Scientist: The target is a head-to-tail adaptor from Caudoviricetes, the tailed phages, and the binder is an 83-residue minibinder.

Target sequence: MAEQSAIDAVKLQLADEANDLGITDVVIGGWLDSGLTETKTILAGWRAIAAKSAATEDVSESGSSRTIRLHERAIEMIRDWQSRADAEDKATMTDPLGRGRFASHRITRV

Starting binder: MKTAKELLKEAKELLKKLKKLTAGSPPFQGAIEYNEQILEILVAAADGGYDDERLKEIFEFILDDLEEMYEAVKKLKKKQKSQ

In silico complex, binder last:
């Protein structure tokens, strides 16, 4: 089971609104328990924020300035946390025998 | 280049596989259901006429998350089985 301290560390990196958007301790803990690293869990959180704030923005008529800013921030945070996750994956691909697994059978998604 | 419909289909297939792989005991069912909820919200937004390019990008993000979860759970299950 994911420790509360890891859940709390993830929460510190997400928006204050995350809990209201359904990104609760249960969800974060579940992402960590599935095997995601803290970095990838934070990334998943910001991607969910982007998705929910995009849907709210799509209603368009009464979206608040705060929701629009949150969506834009989420896109920026996704870029940052994606870069961190890529660096993490690169570090874990290092094999004592020196084989470059990154280049073998994986295609980087857009 | 995949369409939004193709991405949605892939995401739903991954969710189904993830649910089957984790059936019986996993404590992270809430996280899986949350990802499914997010995907359903995006489908509804697409039907409402939101910018298809942004929604397609976000679909790709959610698909990537599901792939990472699926691969991570496979590794956990493989380690357990090897013991």

What is the site like?

Colleague: It is mostly helical, with an alanine-rich stretch and a tryptophan flanked by charged side chains. All structures and outcomes here are computed rather than measured.

Scientist: The first trial puts glutamate in place of Gln37, in binder helix 2. What happens?

Colleague: It ranks about level with the start, which remains the running best. A hydrogen bond to target Lys52 becomes a salt bridge, apparently an even trade.

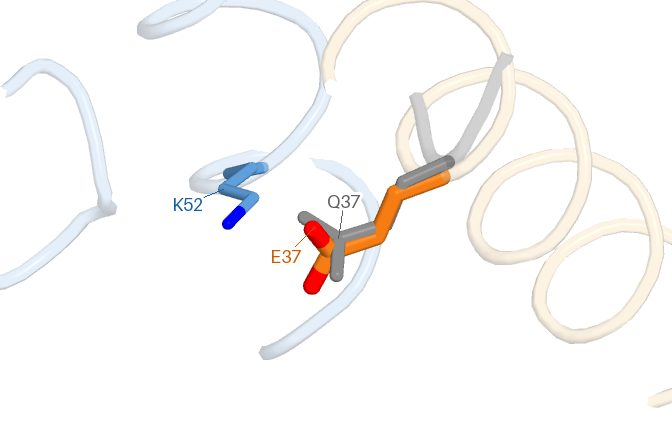
Glutamate in place of Gln37 near target Lys52, with the old side chain gray, the new orange and target residues blue. The close-ups each come from a single predicted structure, whose polar contacts are dashed; the text goes by what most predictions agree on, which may be fewer bonds.

Scientist: What about arginine in place of loop residue Tyr50, with glycine in place of Ile58 in helix 3?

Colleague: The modelled interface improves, and both edits carry forward. Tyrosine lay against target Ala54 and Asp58; arginine hydrogen-bonds to the backbone of target Ala54 and Ala55 and forms a salt bridge with Glu57. Glycine surrenders most contact with target Ala51, and binder Asn35 loses its hydrogen bond to target Trp31. Neither edit can be credited alone.

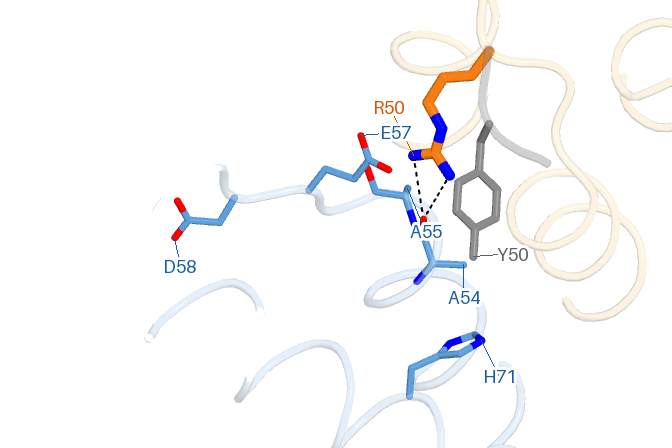
Arginine in place of Tyr50, near target Ala54, Ala55 and Glu57.

Scientist: And glutamate in place of Ile38, in helix 2?

Colleague: That is predicted to impair binding. Isoleucine rests on target Ala51 and Lys52; glutamate meets Ala48 and Lys52 without a salt bridge, while binder Tyr34 loses packing against target Leu21 and Trp31. Partly burying a charge is probably costly.

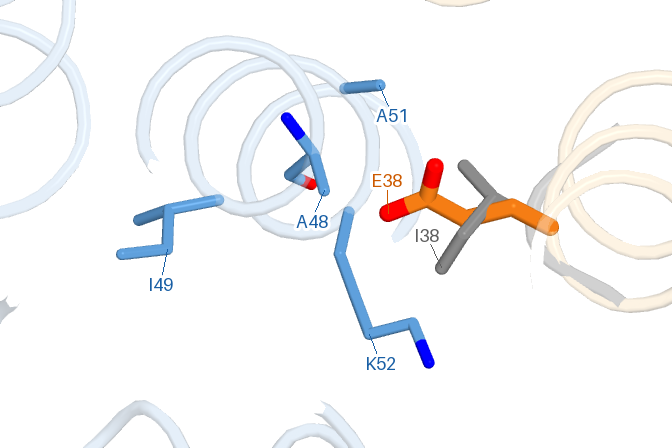
Glutamate in place of Ile38, near target Ala48, Ala51 and Lys52.

Scientist: How does threonine in place of Glu68, in helix 3, fare?

Colleague: The ranking hardly moves, so glutamate stays. A salt bridge with target Arg47 gives way to contact with target Leu36, which may compensate.

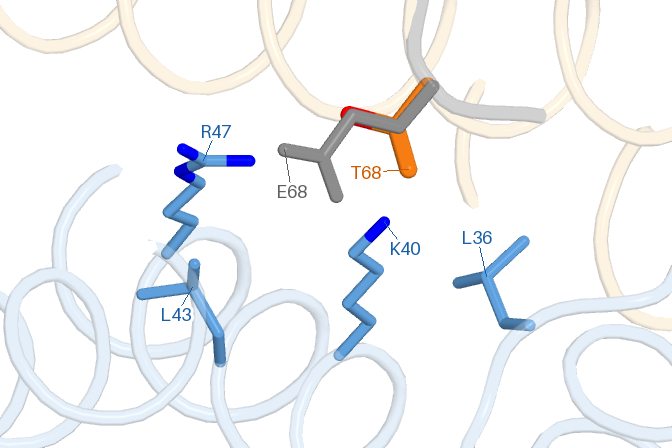
Threonine in place of Glu68, near target Leu36 and Arg47.

Scientist: What of glutamine in place of both Ile38 and helix 3's Arg54?

Colleague: The calculation strongly disfavors the pair. Isoleucine contacted target Ala51 and Lys52, and arginine target Ala54 and His71. The variant cannot be placed reliably, so its contacts cannot show which edit is responsible.

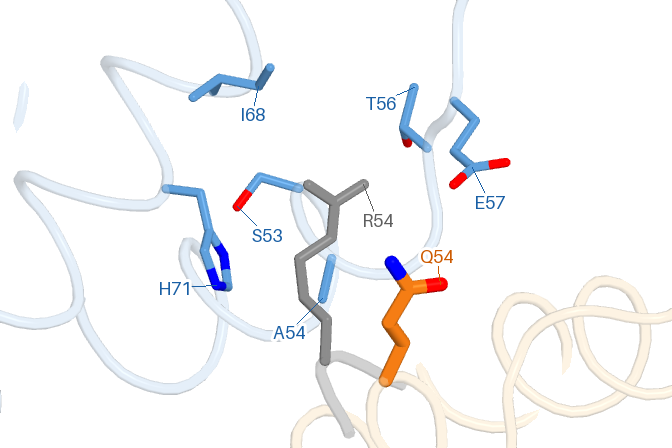
Glutamine in place of Arg54, overlaid on the earlier pose near target Ala54, Glu57 and His71.

Scientist: And lysine in place of Arg54, alone?

Colleague: Predicted binding is essentially unchanged, and arginine stays. Lysine, also long and positive, lies against the same target residues, Ala54 and His71.

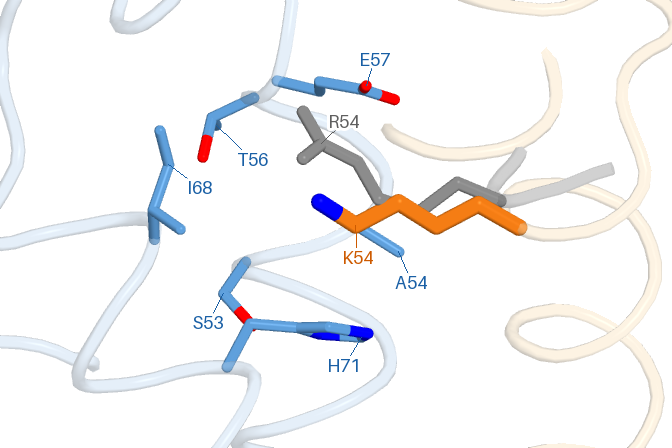
Lysine in place of Arg54, near target Ala54 and His71.

Scientist: What about glutamate in place of Arg54?

Colleague: It ranks far lower. Where arginine met target Ala54 and His71, no dependable arrangement now emerges. Repulsion from nearby target Glu57 is plausible, as is the loss of side-chain length.

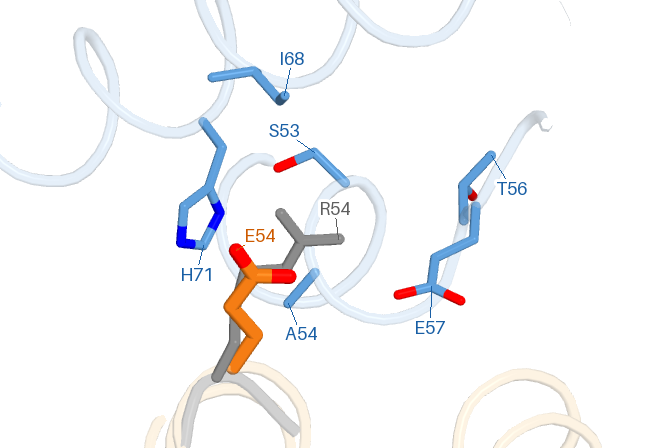
Glutamate in place of Arg54, overlaid on the earlier pose near target Glu57 and His71.

Scientist: In helix 2, what follows from glycine in place of Pro27 and phenylalanine in place of Leu42?

Colleague: The modelled interface deteriorates. Proline sat against target Asp33, whereas glycine only grazes it and Gly30. Phenylalanine keeps leucine's partners, target Ala51 and Ala55, but binder Ile38 loses target Ala51, and binder Ile41 loses target Lys52. The ring may crowd its neighbours, or glycine may loosen the helix.

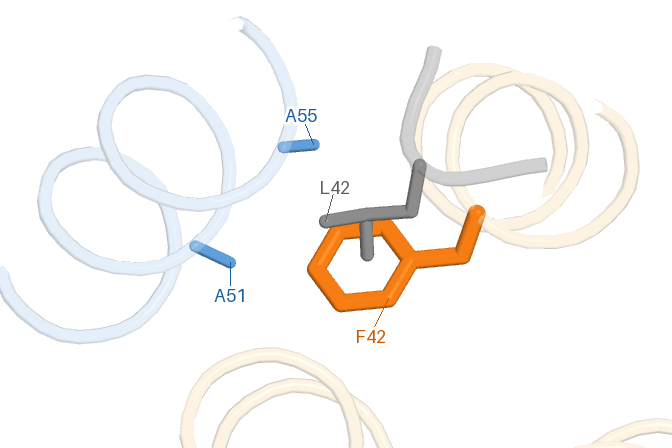
Phenylalanine in place of Leu42, near target Ala51 and Ala55.

Scientist: Back in the loop, how about isoleucine in place of Arg50?

Colleague: The calculation has no clear preference, so arginine remains. The hydrogen bonds to target Ala54 and Ala55 and the salt bridge with target Glu57 vanish, leaving isoleucine just brushing those alanines. New contacts elsewhere, including binder Ala45 against target Ala55, may offset this.

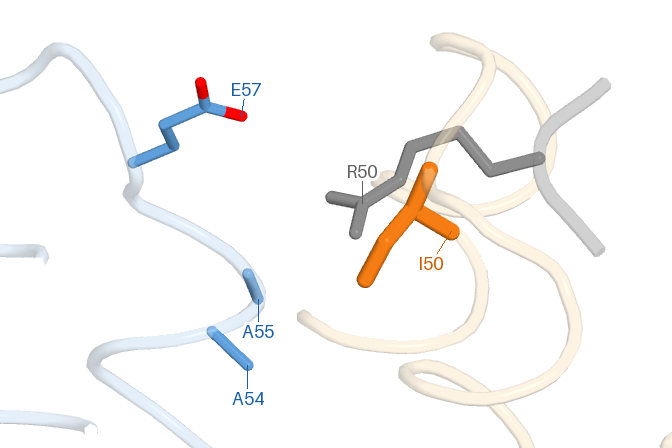
Isoleucine in place of Arg50, near target Ala54, Ala55 and Glu57.

Scientist: And tryptophan in place of Arg54 with glutamate in place of Asp65, both in helix 3?

Colleague: Together they are predicted to impair binding severely. Arginine touched target Ala54 and His71, while aspartate touched target Ala44 and formed a salt bridge with Arg47. The variant has no trustworthy placement; added bulk at either position could be the cause.

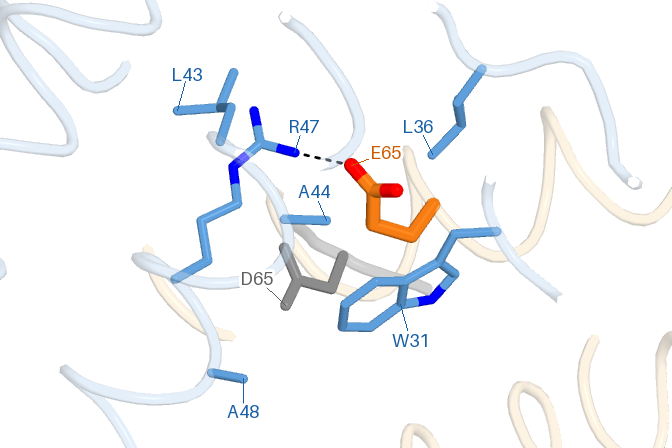
Glutamate in place of Asp65, near target Ala44 and Arg47.

Scientist: What does asparagine in place of Asp65 do?

Colleague: It ranks higher and joins the running best. Asparagine still rests against target Ala44 and Arg47, but exchanges the salt bridge for hydrogen bonds to Arg47 and the Ala44 backbone. Its amide can donate to a backbone carbonyl, as aspartate cannot, which probably explains the gain.

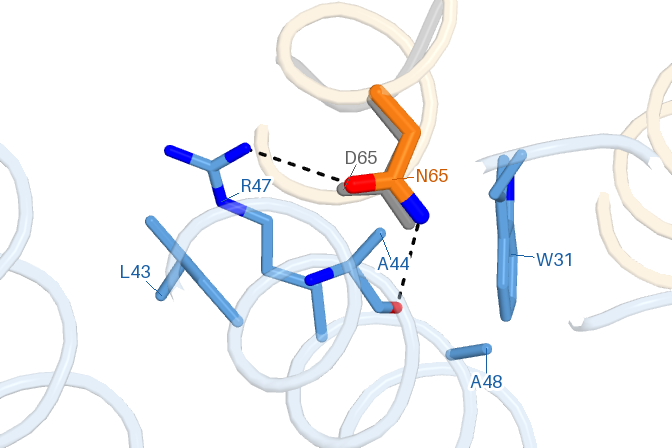
Asparagine in place of Asp65, near target Ala44 and Arg47.

Scientist: Next door, what about proline in place of Asp64?

Colleague: That edit is disfavored by the calculation. Either residue touches target Arg47, but hydrogen bonds disappear between binder Asn65 and target Arg47, and between the backbones of binder Val73 and target Ser34. Proline likely distorts helix 3.

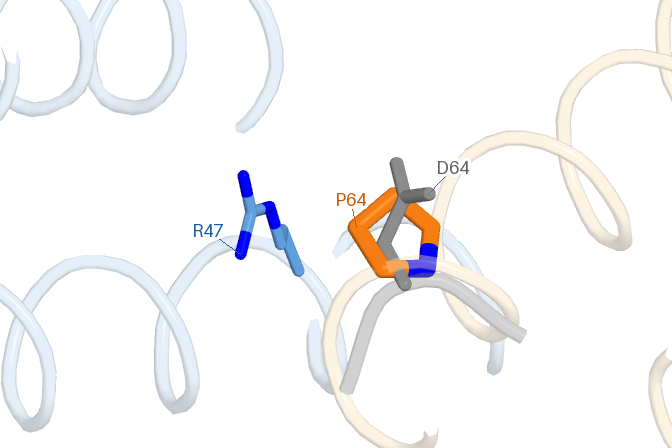
Proline in place of Asp64, near target Arg47.

Scientist: And glutamate in place of Asn35, in helix 2?

Colleague: It ranks about the same and is not kept. Asparagine scarcely reaches target Trp31, while glutamate hydrogen-bonds to it. The cost of stripping water from a charge may cancel that benefit.

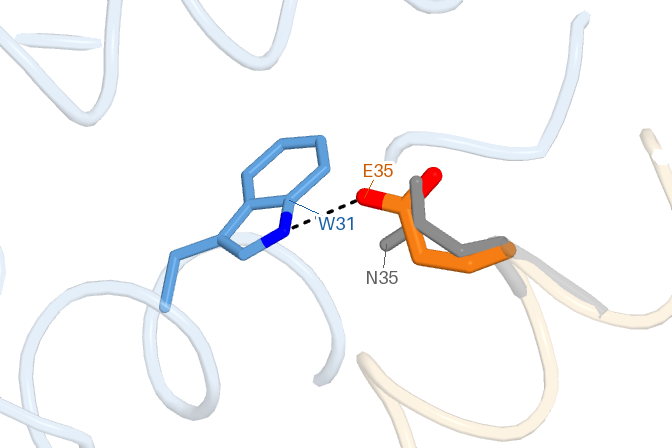
Glutamate in place of Asn35, near target Trp31.

Scientist: How about glutamate in place of Gln80, late in helix 3?

Colleague: The modelled interface holds steady, and glutamine stays. Neither side chain makes lasting contact with the target.

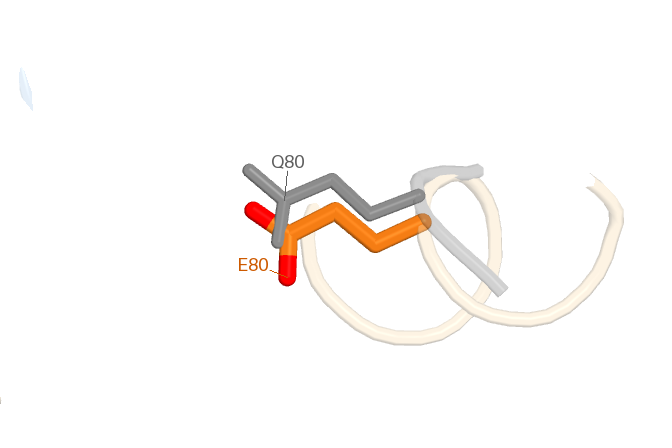
Glutamate in place of Gln80, with no target residue close enough to draw.

Scientist: What of phenylalanine in place of Tyr34, in helix 2, with lysine in place of Arg54?

Colleague: The pair ties roughly with the running best and is not adopted. Phenylalanine loses tyrosine's hydrogen bond and packing with target Leu21 but keeps target Gly22, Ile23, Val27, Trp31 and Ala48. Lysine adds a salt bridge with target Glu57, possibly compensating.

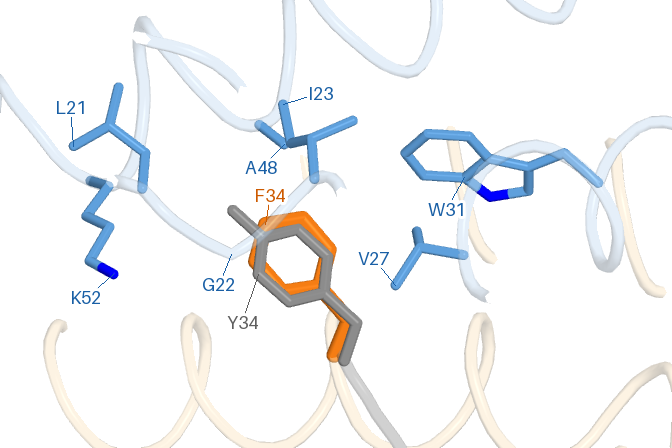
Phenylalanine in place of Tyr34, near target Leu21, Val27 and Trp31.

Scientist: And valine in place of Phe28, in helix 2?

Colleague: This is predicted to improve binding, and it carries forward. Both side chains lie against target Asp33 and Ser34, so local contacts don't explain it. Binder Leu55 and Leu76 gain target Ala55 and Gly35 respectively, while binder Pro27 and Leu42 lose target Asp33 and Ala51. Perhaps the smaller residue lets the binder settle differently.

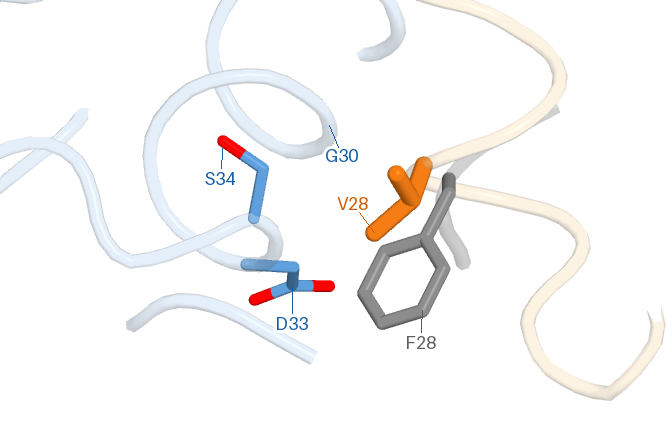
Valine in place of Phe28, near target Asp33 and Ser34.

Scientist: On that background, how do phenylalanine in place of Tyr34 and lysine in place of Arg54 fare?

Colleague: The ranking barely shifts, and neither is kept. The ring again loses target Leu21, this time gaining Ala48, while lysine lacks the salt bridge arginine now makes with target Glu57. Neither polar contact seems essential.

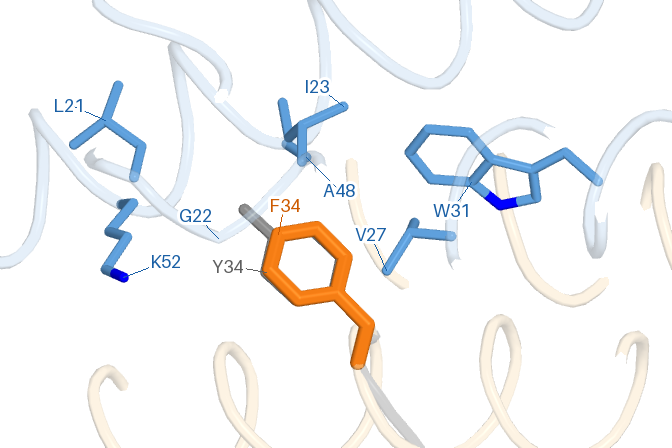
Phenylalanine in place of Tyr34, near target Leu21, Trp31 and Ala48.

Scientist: And just lysine in place of Arg54?

Colleague: The calculation rates them about equally, so arginine stays. Lysine keeps target Ala54 and His71 but loses the bridge to Glu57, while binder Leu42 regains target Ala51.

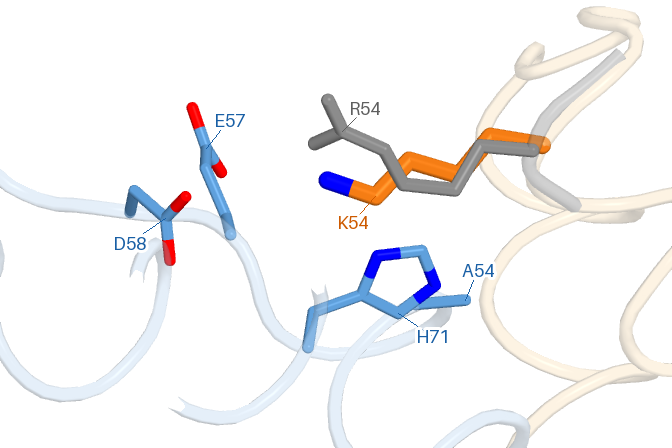
Lysine in place of Arg54, near target Ala54, Glu57 and His71.

Scientist: Which design is best overall?

Colleague: The one carrying Val28, Arg50, Gly58 and Asn65. It ranks far higher than the start, and its interface is predicted with confidence.

Final binder: MKTAKELLKEAKELLKKLKKLTAGSPPVQGAIEYNEQILEILVAAADGGRDDERLKEGFEFILDNLEEMYEAVKKLKKKQKSQ

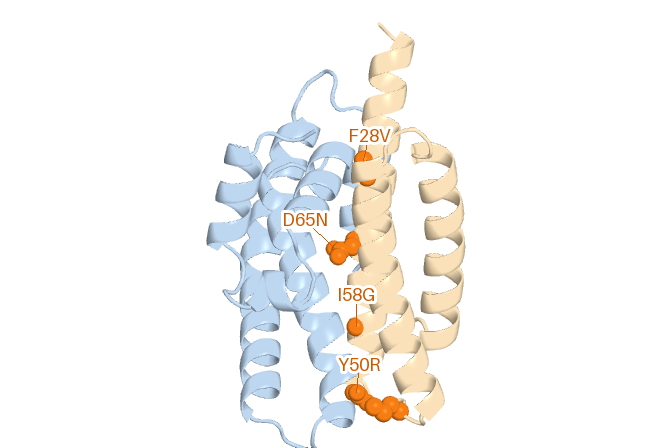
The final complex, with the target pale blue, the binder pale orange and side chains that differ from the start as orange spheres.

Scientist: So what does this target want from a binder?

Colleague: Along binder helix 2, the predictions favor valine over phenylalanine at 28, an aromatic ring at 34 against target Val27 and Trp31, and nonpolar isoleucine at 38 against target Ala48, Ala51 and Lys52. In helix 3, they favor a long positive side chain at 54, beside target Ala54 and His71, and a neutral amide at 65 that hydrogen-bonds to target Ala44 and Arg47. Loop position 50 accepts arginine or isoleucine. Binder Phe61, Met69 and Val73 also carry the modelled interface, though no trial varies them.

The predictions argue against glutamate at binder 38 or 54 and proline at 64. Glycine at 27 with phenylalanine at 42, glutamine at both 38 and 54, and tryptophan at 54 with glutamate at 65 are disfavored as pairs, with each edit's share unresolved.